Designing a minibinder against a DUF1499 protein

The target, a DUF1499 domain-containing protein from a Gemmatimonadota bacterium: MGEVNPLVRGLTEKSSETSPGAEDPRLRGRTYTIPFDHVWETSLRVIRGRLRGWTVVIDNDRAGRIDALATSALRRLETEVVVRIGLDENGQTRVDVEATTRTDVRDYGRCRRLIGRFTKHLDKELNPRPDQILDPTTMPRLEQST

The starting binder, 89 residues long: MSEEEKEFYETIKKYIEKNGPSMFYEIFKLLDAVFDIGPKKSSDKIEQIKNVLKKMESDGVIDVEEVNKKDEEGYPYYRPVKMFKIKKQ

Backbone model:
């Protein structure tokens, strides 16, 4: 009943989250063949030292969860960012991100950009070999139907 | 294997015998529930479980099959899922 056109949803929503099947590559998250501890510590280093305007609010390695706050250069737009690091179905390290702007304003793709920026810096800081990132570069739906 | 790893081995075996082919994540949740290995997401525990599974395969107790699966919400997993099942005969 409450479904909205995808184009209208993108303009009116104030949050974004990752999933492996997302059409937007910035929203696919990451699955690494890199141990949890290394991905966890690197994620913290990225948020603390590579992302201007981000701060860690709460980090809970027991839950695999980092709560961060990303503040715009104008200091008027605050976005809550939750990074979840855990295991996928095969025991590889999965990173998912959700970003939600605190104010009730149109975000114009800010959440998607923040997620993408985090992921880009995480990839860079981990410096993985190509075979250590397991996310599809394309949508492999035809392969899964066979 | 350590005593803890021997306990993992037997617990996993019984689980798969009862429940059929299982994913790594299901085995991890089982072991977490039985042995309280959470909140530890340390590489050591995950690697121990992987090593136990490799030992079980080497011993001829289980087979590993890669299948294309859908998750609980009906979305396909974007990689083949390793299923651990009891080896027949």

The site centres on the target's Leu87 to Gly91, a stretch of strand and loop that offers a hydrophobic side chain and hydrogen-bonding partners. The binder also reaches target Phe36, Asp37 and Arg62, and loops carrying target Pro20 and Pro136. Every structure and effect described here is computed, and none has been confirmed by experiment.

1. What happens with N68V, R79H and K82M, when binder Asn68 has no steady contact, Arg79 rests on target Leu134, and Lys82 meets target Asn90? Predicted binding is essentially unchanged, so the starting design remains the current lead. The pose shifts and His79 meets target Met139. Met82 keeps the hydrogen bond to target Asn90, probably because the binder's backbone makes it.

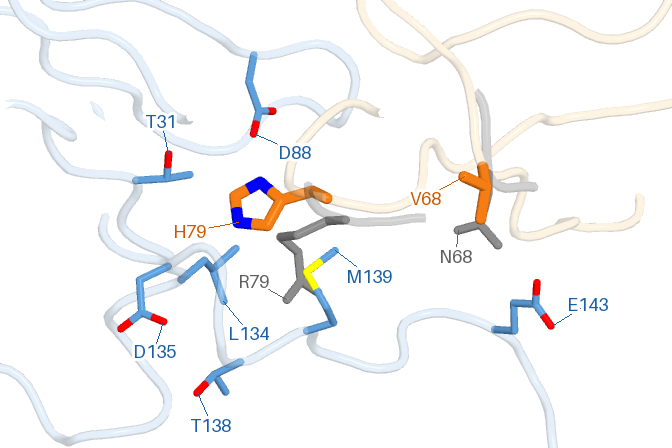
R79H and N68V (old side chains gray, new ones orange), with target residues including Leu134 and Met139 in blue. The close-ups each come from a single predicted structure, whose polar contacts are dashed; the text follows the consensus of the predictions, so the two can differ.

2. Binder Phe24 lies against target Asn90 and Gly91 and shares a backbone hydrogen bond with Glu89, while binder Pro39 touches target Arg62. What do F24N and P39W do? The predicted effect is strongly negative. No reliable pose emerges; lost packing at 24 or excess bulk at 39 could be responsible.

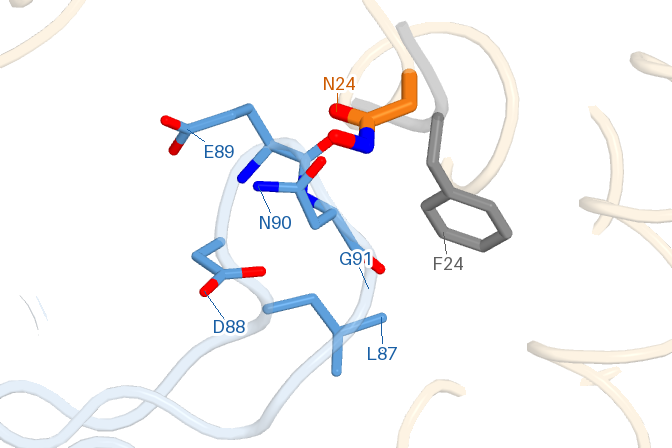
F24N beside target Leu87 to Gly91.

3. How about M23L and K41R, where the methionine touches target Glu89 and the lysine touches target Phe36? This mutant is a poorer predicted binder. Although both substitutions are conservative, it cannot be placed with confidence, leaving no contacts to explain the loss.

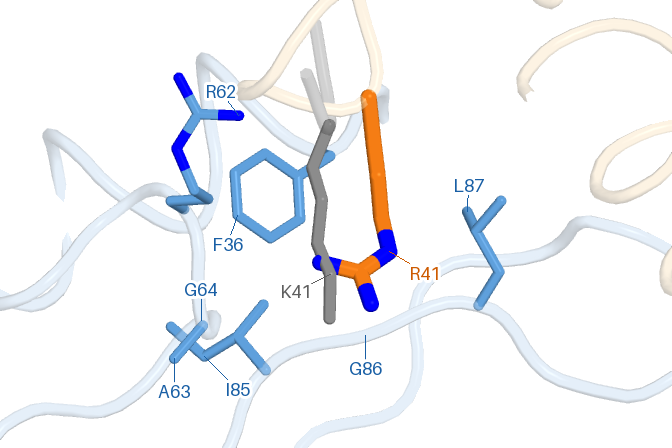
K41R with target Phe36, Arg62 and Leu87.

4. Binder Phe28 and Ile46, on separate helices, both press against target Leu87. What if F28L and I46V shrink them? Predicted binding stays about level, and neither is kept. Val46 holds its contact and Leu28 only grazes, suggesting some tolerance for smaller hydrophobic residues.

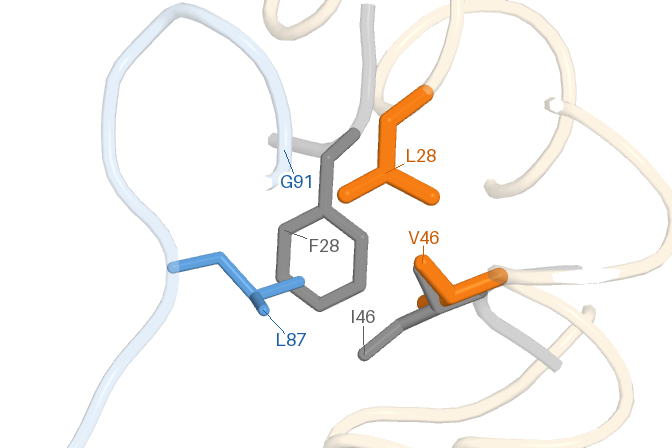
I46V and F28L with target Leu87 and Gly91.

5. What follows from F24H and P80T, given that both original residues contact target Asn90, the proline through a backbone hydrogen bond? Predicted binding is sharply reduced, and the pose is uncertain. A polar residue at 24 is again a suspect, but so is a loop loosened by losing its proline.

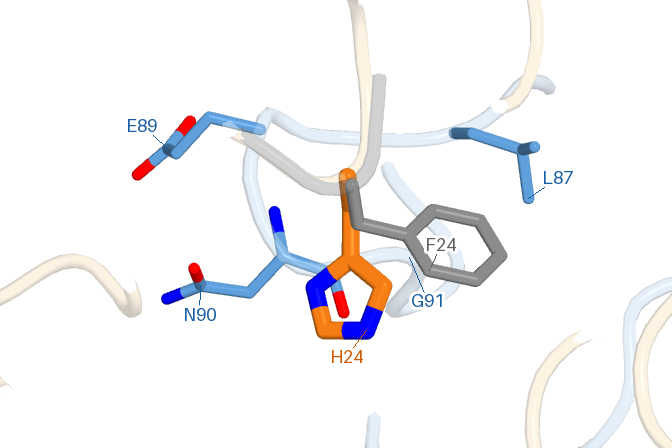
F24H, overlaid on the earlier pose, with target Glu89, Asn90 and Gly91.

6. Binder Tyr25 sits in a helix against target Leu87 and Glu89, while binder Glu73, in a loop, has no lasting contact. How do Y25L and E73P fare? They are predicted to improve binding, and this mutant becomes the current lead. In a shifted pose, Leu25 retains the packing and backbone hydrogen bond with target Glu89, and Pro73 still has no steady partner. A better fit or a stiffer loop might explain the gain.

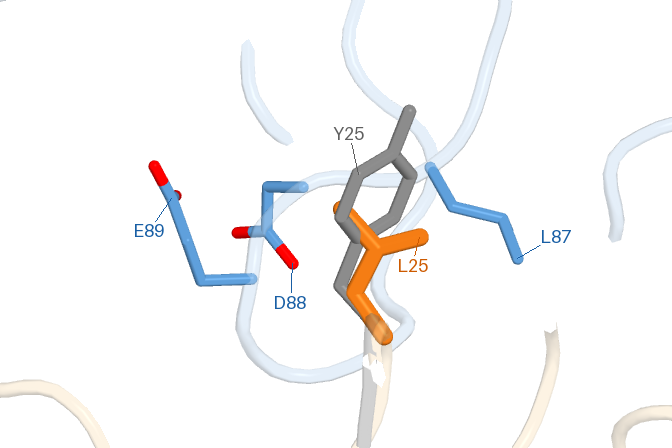
Y25L with target Leu87, Asp88 and Glu89.

7. What of G74L, P80S and K82T, when the glycine brushes target Gly21 and the other two hydrogen-bond to target Asn90? Together they are expected to hurt. The binder moves: Leu74 has no steady contact, Ser80 loses its hydrogen bond, and Thr82 keeps its bond but not its packing. A looser hold on target Asn90 is a plausible cause.

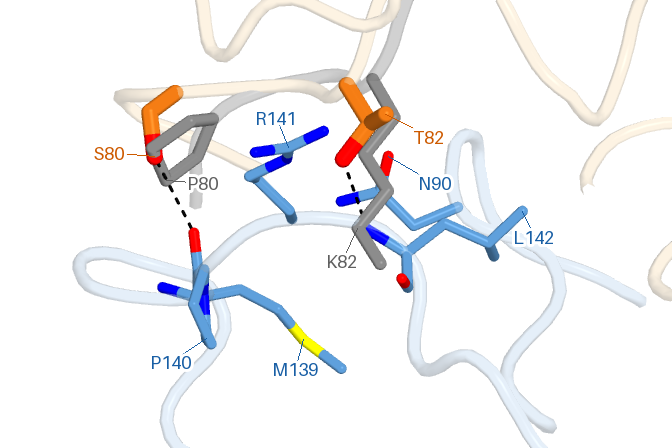
P80S and K82T with target Asn90, Met139 and Pro140.

8. Binder Tyr77 now touches target Gly21, Arg28, Pro136 and Pro140, and binder Val81, on a strand, touches target Glu89. What do Y77G and V81D bring? The mutant is a far poorer predicted binder, with no dependable pose. Glycine removes a broad packing surface and aspartate may repel the glutamate, so either could matter.

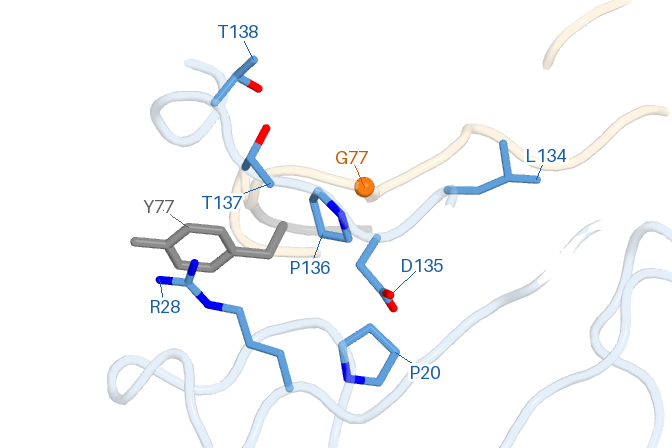
Y77G, overlaid on the earlier pose, with target Pro20, Arg28 and Pro136.

9. What does M23S alone do to a loop residue that leans on target Glu89? The predicted effect is positive, and the mutant takes over as the current lead. Ser23 scarcely reaches the glutamate, so contacts do not explain the gain. Serine often caps the start of a helix, and may do so here.

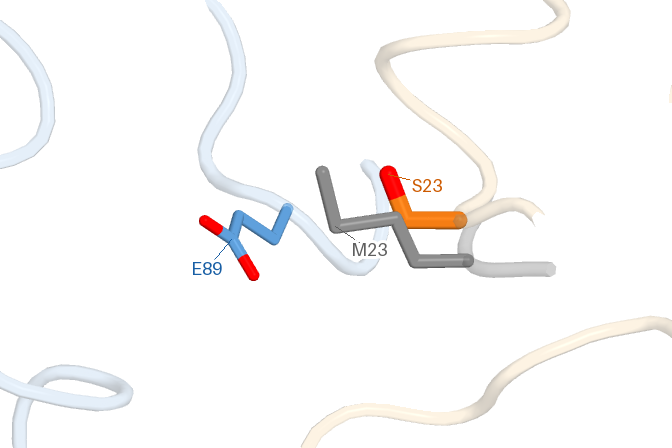
M23S beside target Glu89.

10. Binder Phe24 still meets target Asn90 and Gly91, and binder Lys41 now forms a salt bridge with target Asp61. Where do F24Y and K41M take us? Predicted binding is reduced. Tyr24 keeps the same contacts, while Met41 trades the salt bridge for packing against target Leu87. The lost charge pair seems the likelier cause, though it is not tested alone.

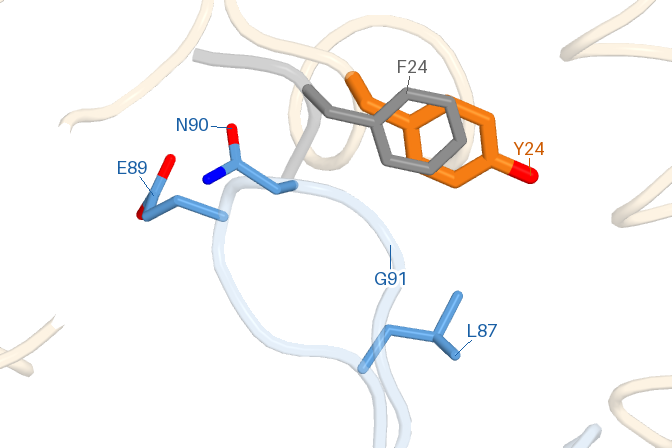
F24Y with target Glu89, Asn90 and Gly91.

11. And V81K, at the valine resting against target Glu89? It is predicted to impair binding. Lys81 keeps the contact and even adds a salt bridge, but such pairs may not repay the cost of shedding water, and valine probably suits the strand better.

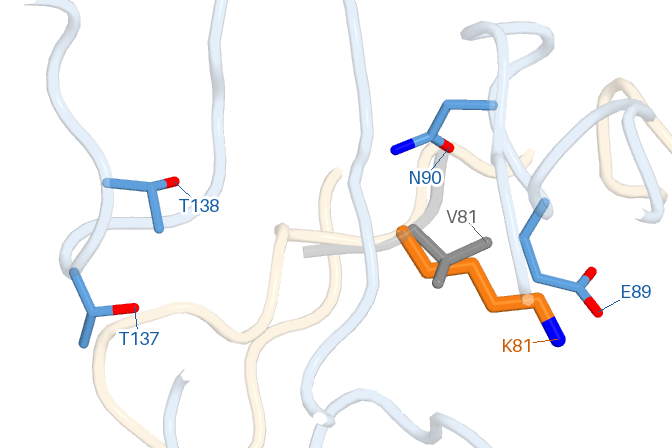
V81K with target Glu89 and Asn90.

12. What if F24L and P39L replace the ring beside target Asn90 and Gly91 and the proline beside target Arg62? Predicted binding is improved, and both enter the current lead. Leu24 retains only its packing against target Asn90, while Leu39 reaches target Phe36 and Leu87. That new hydrophobic contact may drive the gain, although the two substitutions arrive together.

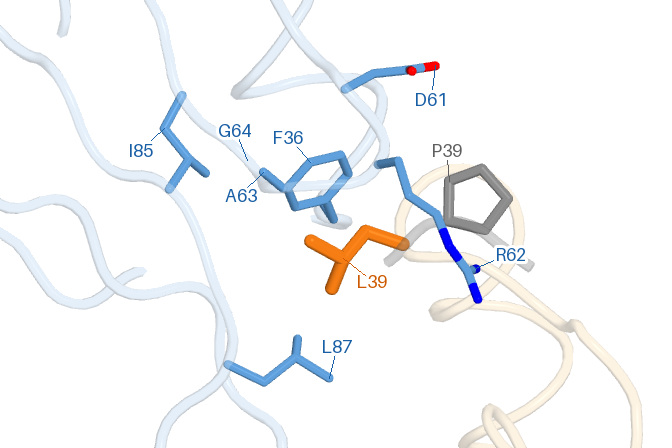
P39L with target Phe36, Arg62 and Leu87.

13. Binder Tyr78 now lies against target Thr138. Does Y78M make a difference? Predicted binding is about the same, and the tyrosine stays. Met78 touches target Pro20 instead, which suggests that this loop position can change partners at little cost.

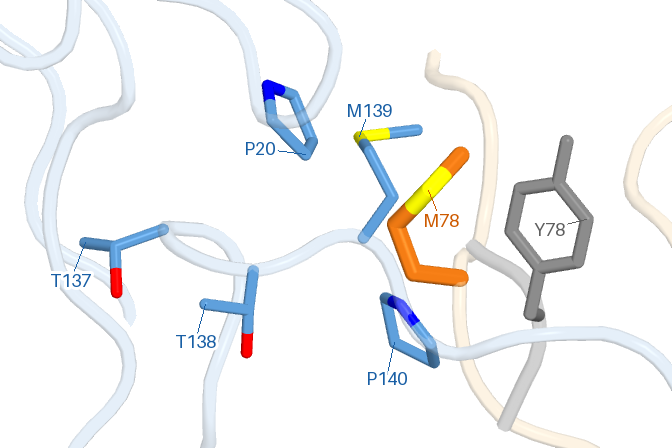
Y78M with target Pro20 and Thr138.

14. How does L39S play out, at the leucine touching target Phe36 and Leu87? It is expected to hurt badly. The pose changes, Ser39 merely brushes target Arg62, and binder Lys40 loses contacts, including a salt bridge to target Glu41. This single substitution points to Leu39 as a hydrophobic anchor.

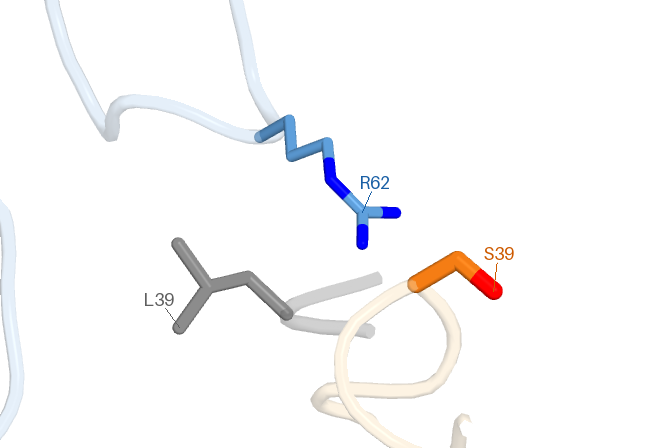
L39S with target Arg62, the earlier binder overlaid on the new pose.

15. What about L39H at that same leucine, with K40R at the lysine touching target Phe36, Asp37, Trp40, Glu41 and Asp61? The predicted effect is negative. His39 hydrogen-bonds to the backbone of target Asp61 and Arg62, and Arg40 adds a salt bridge to that aspartate. But the histidine misses target Leu87, and the polar gains apparently do not compensate.

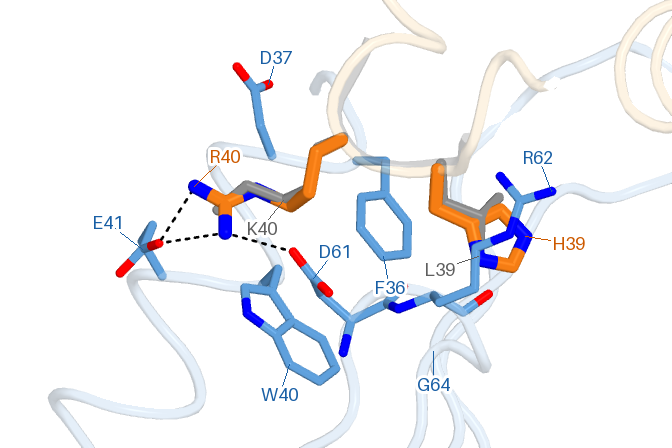
K40R and L39H with target Phe36, Glu41, Asp61 and Arg62.

16. Binder Tyr77 now touches target Pro20, and its neighbour Tyr78 touches target Thr138. What comes of Y77K and Y78W? Predicted binding hardly moves, and the current lead stands. Lys77 finds no steady partner and Trp78 meets target Pro136, so neither tyrosine appears essential in this pose.

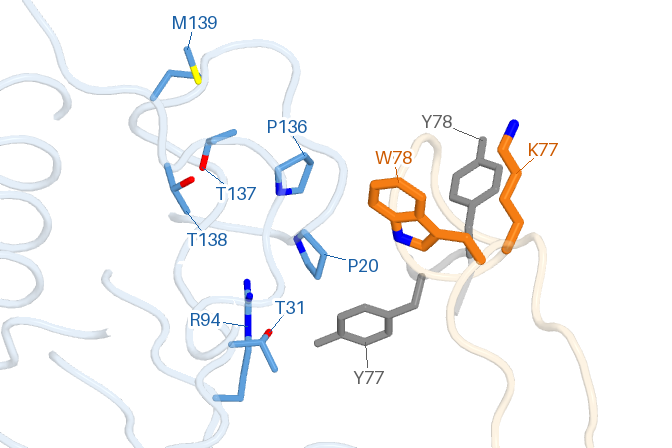
Y78W and Y77K with target Pro20, Pro136 and Thr138.

17. What do I37W, K40N and Y77L do, when the isoleucine grazes target Arg62, the lysine pairs with target Glu41, and the tyrosine meets target Pro20? This mutant is a better predicted binder and becomes the current lead. The pose shifts: the backbones of binder Trp37 and Leu39 hydrogen-bond to target Arg62, and that of Asn40 to target Asp61, while Leu77 only skims the target. These bonds may outweigh the lost salt bridges, including the one to target Glu41, but no single substitution can take the credit.

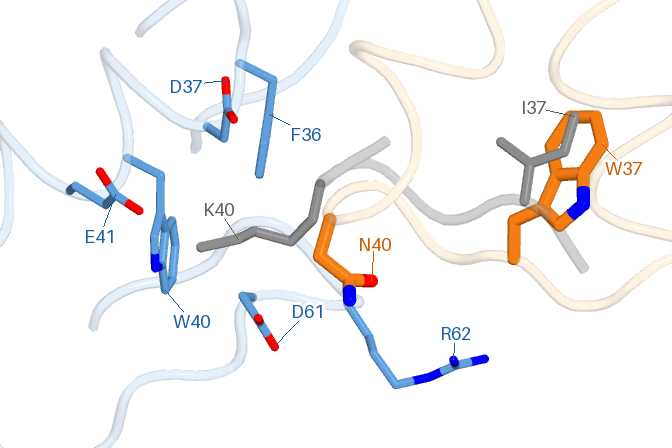
K40N and I37W with target Phe36, Glu41, Asp61 and Arg62.

That mutant is the best design overall. It carries M23S, F24L, Y25L, I37W, P39L, K40N, E73P and Y77L, has a confidently modelled interface, and is predicted to bind far better than the starting design.

Its sequence: MSEEEKEFYETIKKYIEKNGPSSLLEIFKLLDAVFDWGLNKSSDKIEQIKNVLKKMESDGVIDVEEVNKKDEPGYPLYRPVKMFKIKKQ

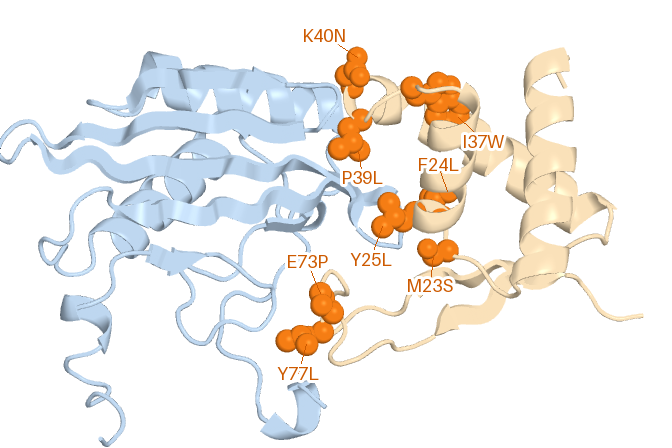
The final complex, with the target pale blue, the binder pale orange and the substituted side chains as orange spheres.

So what does this target want from a binder? The predictions favor hydrophobic cover for target Phe36 and Leu87, above all from leucine at binder position 39, with binder Leu25, Phe28 and Ile46 also gathered around target Leu87. They favor a small serine at binder position 23, leucines at 24 and 25, and valine at 81. Backbone hydrogen bonds complete the modelled interface: binder positions 24 and 25 to target Glu89, 80 and 82 to target Asn90, and 36, 37, 39 and 40 to target Asp61 or Arg62. Binder position 78 accepts several large side chains.

The predictions argue against serine at binder position 39 and lysine at 81. Less certainly, since these come with other substitutions, they disfavor histidine or tryptophan at 39, polar residues at 24, aspartate at 81, and replacing binder Lys41 or Pro80. An extra salt bridge does not by itself make a better predicted binder.